A lone lysine is the only charged residue in a patch otherwise rich in prolines, tyrosines, glycines and glutamines on 7,8-dihydroneopterin aldolase from a Bacteroidota bacterium. This enzyme is the target of a 71-residue helical minibinder. All structures and binding outcomes described here come from computation, and none is measured.

The target sequence is: MGKRIMQVKLEQVNFYAYHGLYPAEAKIGGQFLVDLTVAYSIQDEITTSINSLLTSVDYVSLYTIVKERMSIPTALLETVVMDIVASIRSSFPQVNLIEIKLTKIQPPIPGMQGNTAVQFRWEV

The starting binder is: GRVFSLEEKIKLRRLFLEANERAFRRARRLGVDYLSEEAQDFIAEELLKIRDDEENLEEIIEAAIEMLENV

Here is the predicted structure of the unmutated complex.
Amino acid sequence: MGKRIMQVKLEQVNFYAYHGLYPAEAKIGGQFLVDLTVAYSIQDEITTSINSLLTSVDYVSLYTIVKERMSIPTALLETVVMDIVASIRSSFPQVNLIEIKLTKIQPPIPGMQGNTAVQFRWEV
Amino acid sequence: GRVFSLEEKIKLRRLFLEANERAFRRARRLGVDYLSEEAQDFIAEELLKIRDDEENLEEIIEAAIEMLENV
């Protein structure tokens, strides 16, 4: 008897937001990318006909949670990702894995070309 | 107030990144701590120089300076 696991993902979703500790950056805003993976177990092979109504996690709901939290300017990206995870856990108690990466595109670090990110993983 | 499109916000951020780089070099040259309020004022001054050097940027750069001076 094998385990069945469903993953629902947001991949490289773009946001313009006002996060950061650097005052000028928080005022000007910046571009961010969100990658999110949410997982839950499918427990009964015979009940596939009802999984979309009771057990599923839809990516529109996940996007809405992320969008709402990203709209609140926050100093630490760690806080943002941990709050998103808490909101998903509250909305979808069946979820047993959440992993999120929040990338800041081209941060205002003198001389740096590239991105920085935080990544947070929660598991049952 | 003005409402900026995503494209305009991205352009505004690119100008800020350039001005911030110039402000960093200026702070180093003058022996000023880059994170001080004095060095952060350099950002607005560098934005004004970019405005004077390029047409079609006046409104976006003035908005950026106003954001940096946030009340």

Initially, the binder's first helix makes the contacts. Its Leu6 and Lys9 rest on target Tyr16, its Leu12, Arg13 and Phe16 gather around target Ile28, and its Phe16, Leu17 and Phe24 meet the target loop bearing Pro108 and Pro110. Each design is made from, and compared with, the best so far, called the parent.

The first design combines Asn20→Phe and Leu68→Glu. Asn20, in helix 1, grazes target Pro108, while Leu68, in helix 3, has no lasting target contact. The pair is predicted to bind worse and is dropped. Phe20 lies against target Pro108 and Pro110, so added contact is not enough: the ring may fit awkwardly, or Glu68 may unsettle the binder's fold.

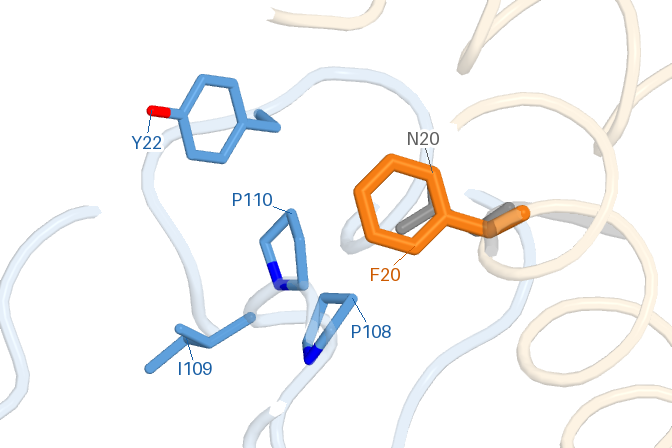
Asn20→Phe is shown beside target Tyr22, Pro108 and Pro110, with the old side chain gray, the new one orange and target residues blue. Throughout, dashed lines are the polar contacts of just the one model drawn; the text goes by what most predictions agree on, which may be fewer bonds.

Leu17→Arg, Asn20→His and Phe24→Tyr alter the face of helix 1 where Leu17 and, faintly, Asn20 touch target Pro108, and Phe24 covers target Pro110. Together they are predicted to be severely damaging. No reliable bound arrangement emerges, perhaps because proline rings offer little to charged or more polar replacements.

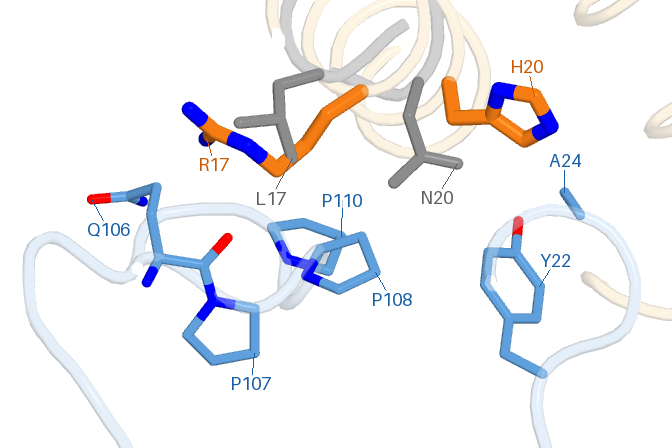
Leu17→Arg and Asn20→His are overlaid on the parent's pose near target Gln106, Pro108 and Pro110.

Next come Lys9→Leu, Arg13→Phe and, away from the interface, Leu68→Thr. Lys9 contacts target Tyr16 and shares a backbone hydrogen bond with it; Arg13 lies along target Ile28 and Gly30 and hydrogen-bonds to the backbone of Gly29 and Gln106. This design is predicted to bind far worse, and its position on the target is uncertain. Phenylalanine's inability to supply arginine's hydrogen bonds is one possible cause.

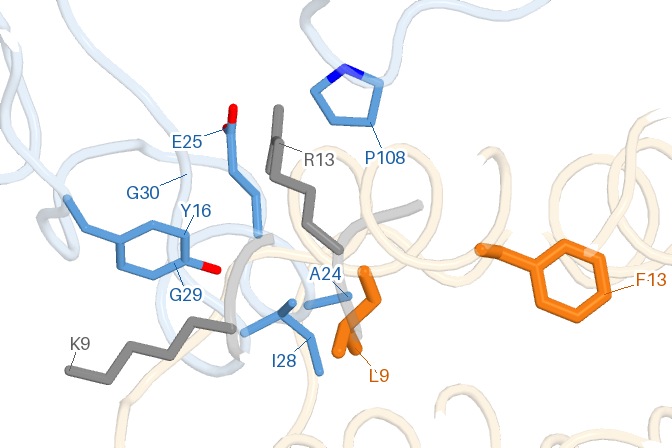
Arg13→Phe and Lys9→Leu are superimposed on the parent's pose beside target Tyr16, Ile28 and Gly29.

Arg13→Asn replaces the same hydrogen-bonding arginine, alongside Asn20→Ile at the edge of target Pro108 and Val71→Gln at the binder's noncontacting end. The combination is predicted to boost binding and becomes the parent. Asn13 keeps the bond to target Gly29, gives up that to Gln106 and leans on Tyr16, while Ile20 reaches target Pro110. A short donor and a compact nonpolar group plausibly suit exposed backbone and proline, respectively, though their contributions cannot be separated.

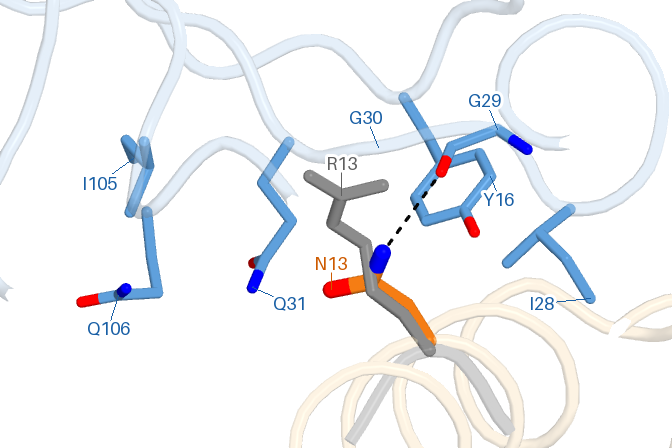
Arg13→Asn appears among target Tyr16, Ile28, Gly29 and Gln106.

Ile10→Leu and Leu12→Ile exchange isomers in helix 1, where Ile10 touches target Tyr16 and Gln31, and Leu12 touches target Ile28. Predicted binding is about the same, so the parent stays. Leu10 keeps both partners, Ile12 draws back from Ile28 as binder Asn13 meets it, and binder Lys9 loses its backbone hydrogen bond. These small shifts may offset one another.

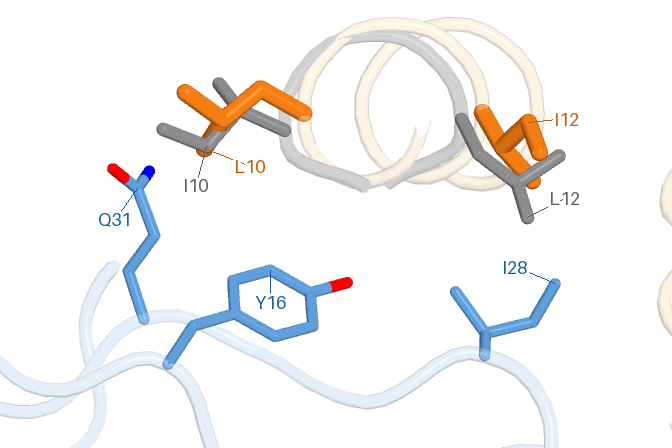
Ile10→Leu and Leu12→Ile are drawn with target Tyr16, Ile28 and Gln31.

Phe24→His changes the ring lying over target Pro110 and Gly111. The edit is predicted to be tolerated, without a gain, and is not kept. His24 retains only the Pro110 contact, suggesting that a smaller flat ring covers the proline adequately.

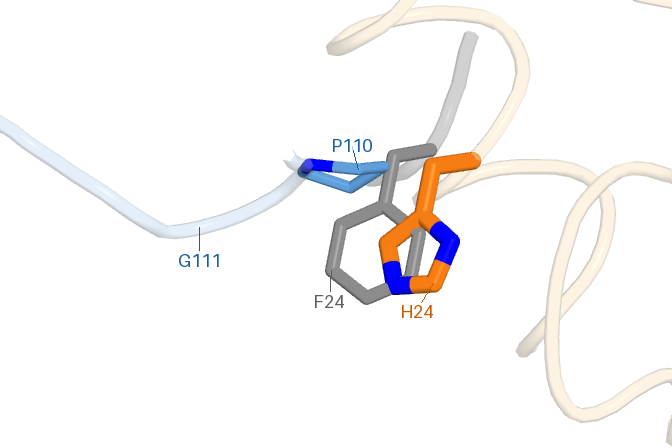
Phe24→His is shown with target Pro110 and Gly111.

In helix 2, Leu48→Glu replaces a side chain resting on target Lys27 and Ile28. It is predicted to diminish binding sharply. Despite its complementary charge, Glu48 only brushes Lys27; binder Glu45 also loses its salt bridge to that lysine, and binder Glu37 leaves target Tyr22. The leucine's nonpolar contact probably helps seat the whole helix.

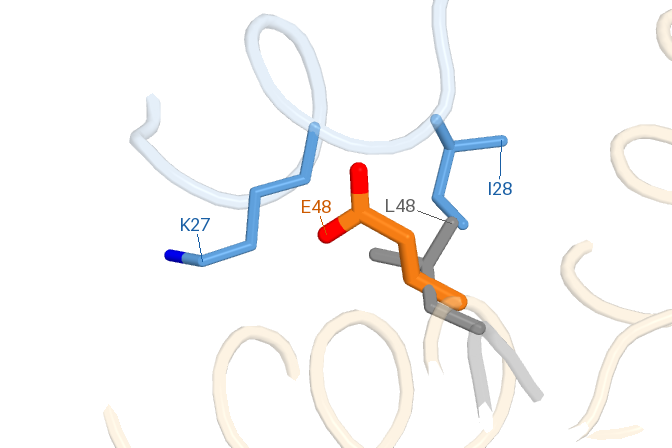
Leu48→Glu is seen beside target Lys27 and Ile28.

Leu17→Val, Glu37→Ile and Glu45→Gln span two helices. Leu17 contacts target Gln106 and Pro108, Glu37 meets target Tyr22, and Glu45 pairs with target Lys27. The design is predicted to bind about as well as the parent, which stands. Val17 loses Gln106, Ile37 adds target Pro23, and Gln45 touches Lys27 without a salt bridge, so gains and losses may balance.

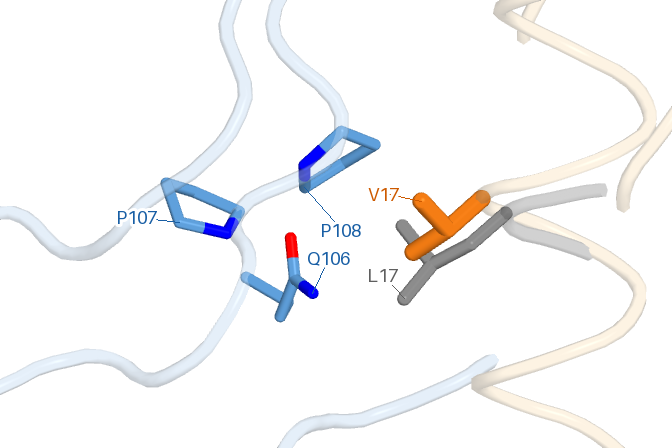
Leu17→Val is drawn with target Gln106, Pro107 and Pro108.

Ala44→Arg enlarges a helix 2 residue whose methyl group sits against target Ala24 and Ile28. The edit is predicted to be highly damaging, and no dependable complex is modelled. Most likely, a long charged chain cannot fit where the two proteins approach so closely.

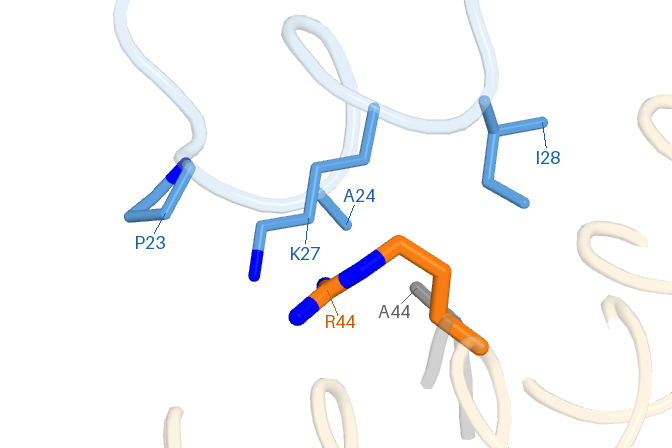
Ala44→Arg appears with target Pro23, Ala24, Lys27 and Ile28.

Glu45→Met removes the charge from a residue that both lies against target Lys27 and forms a salt bridge with it. This is predicted to be tolerated, leaving the parent in place. Met45 still contacts the lysine, and packing along its hydrocarbon stem may substitute for the charge pair.

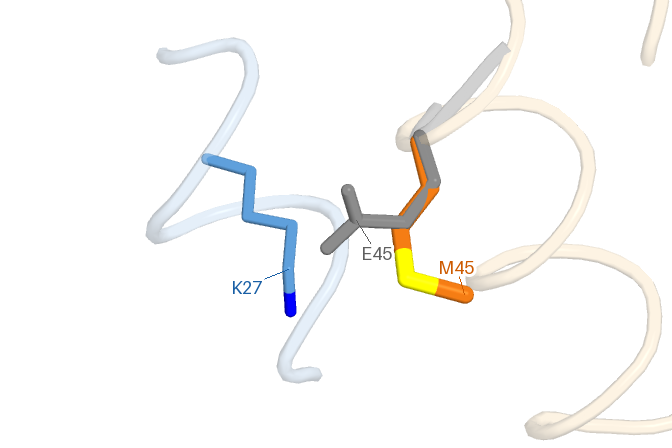
Glu45→Met is shown next to target Lys27.

Ile10→Leu returns, now with Gln40→Met. Ile10 touches target Tyr16 and Gln31, whereas Gln40, in helix 2, only skims target Tyr22, Ala24, Pro108 and Pro110. The design is predicted to bind better, and both edits are carried forward. Leu10 keeps the same partners, while Met40 settles against Tyr22 and Pro110. A flexible nonpolar chain against these rings is a plausible explanation, although methionine is not tested alone.

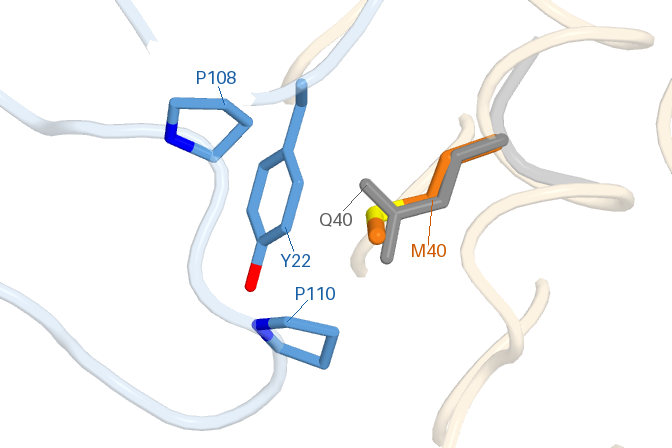
Gln40→Met is drawn among target Tyr22, Pro108 and Pro110.

Asn56→Pro alters a helix 3 residue that makes no persistent contact with the target. It is predicted to be advantageous and joins the parent. Pro56 makes none either, so contacts do not explain the gain; proline may restrain the local backbone in a useful shape.

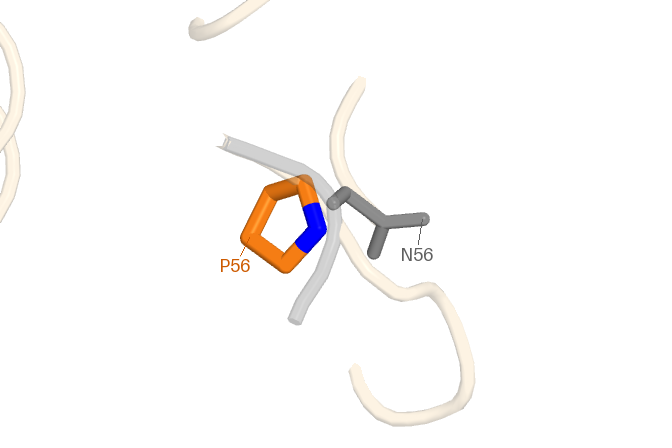
Asn56→Pro is shown with no target residue near enough to draw.

Val32→Ile and Leu35→Val fall in the binder loop between helices 1 and 2, where Leu35 touches target Pro110 and Val32 has no regular target partner. Together they are predicted to boost binding, giving a new parent. Val35 still meets Pro110 and Ile32 stays off the target, so the contacts leave the reason open.

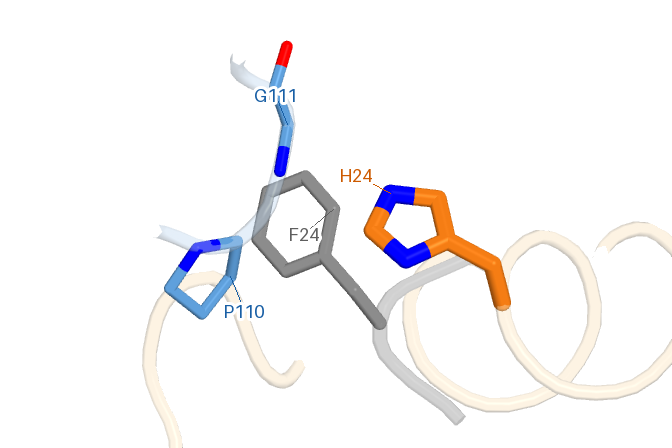
Leu35→Val and Val32→Ile appear with target Pro110.

Ala39→Val changes a noncontacting position in helix 2, while Glu45→Asp shortens the salt-bridge partner of target Lys27. Predicted binding is essentially unchanged, and neither is adopted. Val39 gains no contact, and Asp45 keeps the bridge without the packing, which suggests latitude in side-chain length here.

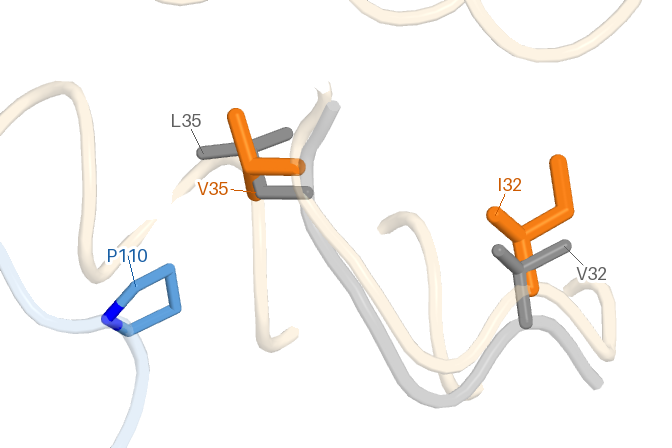
Leu35→Val and Val32→Ile appear here with target Pro110, whereas the preceding close-up in fact shows Phe24→His, laid onto its parent's pose beside target Pro110 and Gly111.

Phe16→Asp and Phe24→His belong earlier in the series, directly after Asn56→Pro and before the loop edits. In that parent, Phe16 spans target Ala24, Ile28 and Pro108, and Phe24 covers target Pro110 and Gly111. The pair is predicted to bind far worse and cannot be placed reliably. Because His24 alone is tolerated in an earlier parent, the likelier cause is putting aspartate's charge against a nonpolar surface.

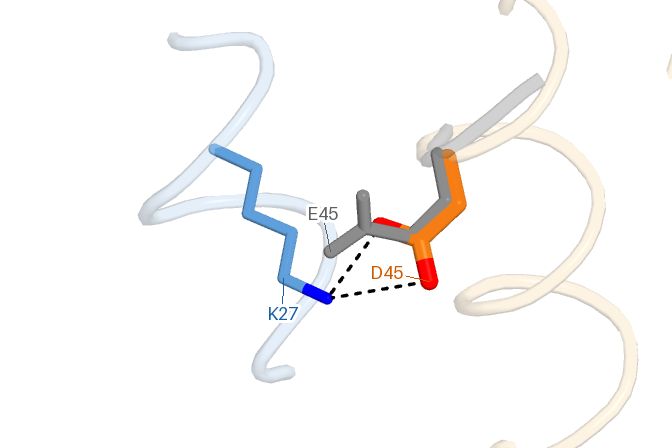
Glu45→Asp, from the design that also carries Ala39→Val, is shown with target Lys27.

From the parent bearing the loop edits come Leu12→Trp and Glu21→Ser. Leu12 now only grazes target Ile28, and Glu21 hydrogen-bonds to the backbone of target Gly111. The edits are predicted to diminish binding. Trp12 still only grazes Ile28 and Ser21 loses contact, although binder Leu48 gains target Lys27. The missing hydrogen bond or the unproductive bulk may be responsible.

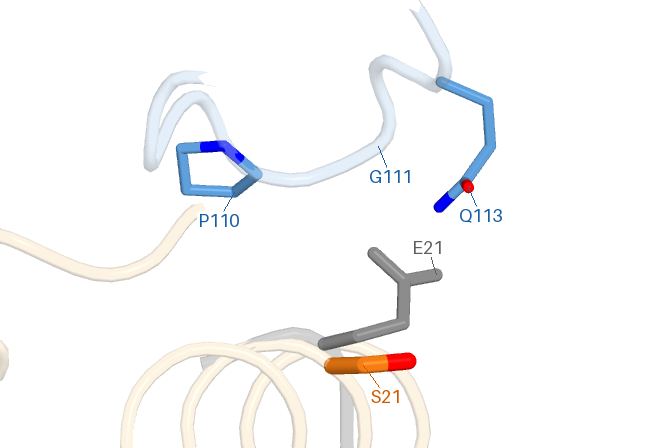
Glu21→Ser is drawn with target Pro110, Gly111 and Gln113.

Arg22→Glu reverses a helix 1 charge that has no steady target partner, and Glu45→Asp again shortens the residue paired with target Lys27. The pair is predicted to be tolerated but is not retained. Glu22 stays off the target, and Asp45 keeps both packing and salt bridge, which probably explains the lack of change.

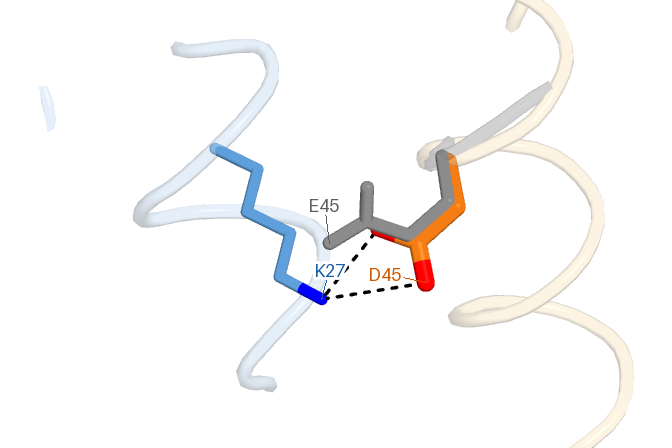
Glu45→Asp is seen beside target Lys27.

The best design overall carries Ile10→Leu, Arg13→Asn, Asn20→Ile, Val32→Ile, Leu35→Val, Gln40→Met, Asn56→Pro and Val71→Gln. It is predicted to bind far better than the starting binder, with a confidently modelled interface.

Its sequence is: GRVFSLEEKLKLNRLFLEAIERAFRRARRLGIDYVSEEAMDFIAEELLKIRDDEEPLEEIIEAAIEMLENQ

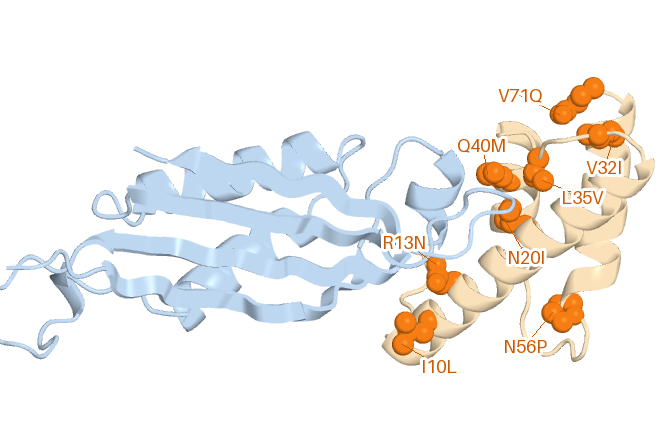
The final complex is shown with the target pale blue, the binder pale orange and side chains that differ from the start as orange spheres.

The predictions favor a largely nonpolar face built from two helices. At its centre, binder Phe16, a small Ala44 and Leu48 cover the target surface around Ala24 and Ile28. Binder Leu17, Ile20, Val35, Met40 and a ring at position 24 line the target's proline loop, while binder Leu6, Lys9 and Leu10 surround target Tyr16. The favored polar contacts join binder Asn13 and Glu21 to the target backbone at Gly29 and Gly111. Binder Asp41 and Glu45 pair with target Lys27, though the charge at position 45 appears dispensable, and Pro56 is favored away from the interface. The predictions argue against charged residues at binder positions 44 and 48, and probably 16. More tentatively, since these edits come in combinations, they disfavor arginine at 17 and bulky aromatic groups at 12, 13 and 20.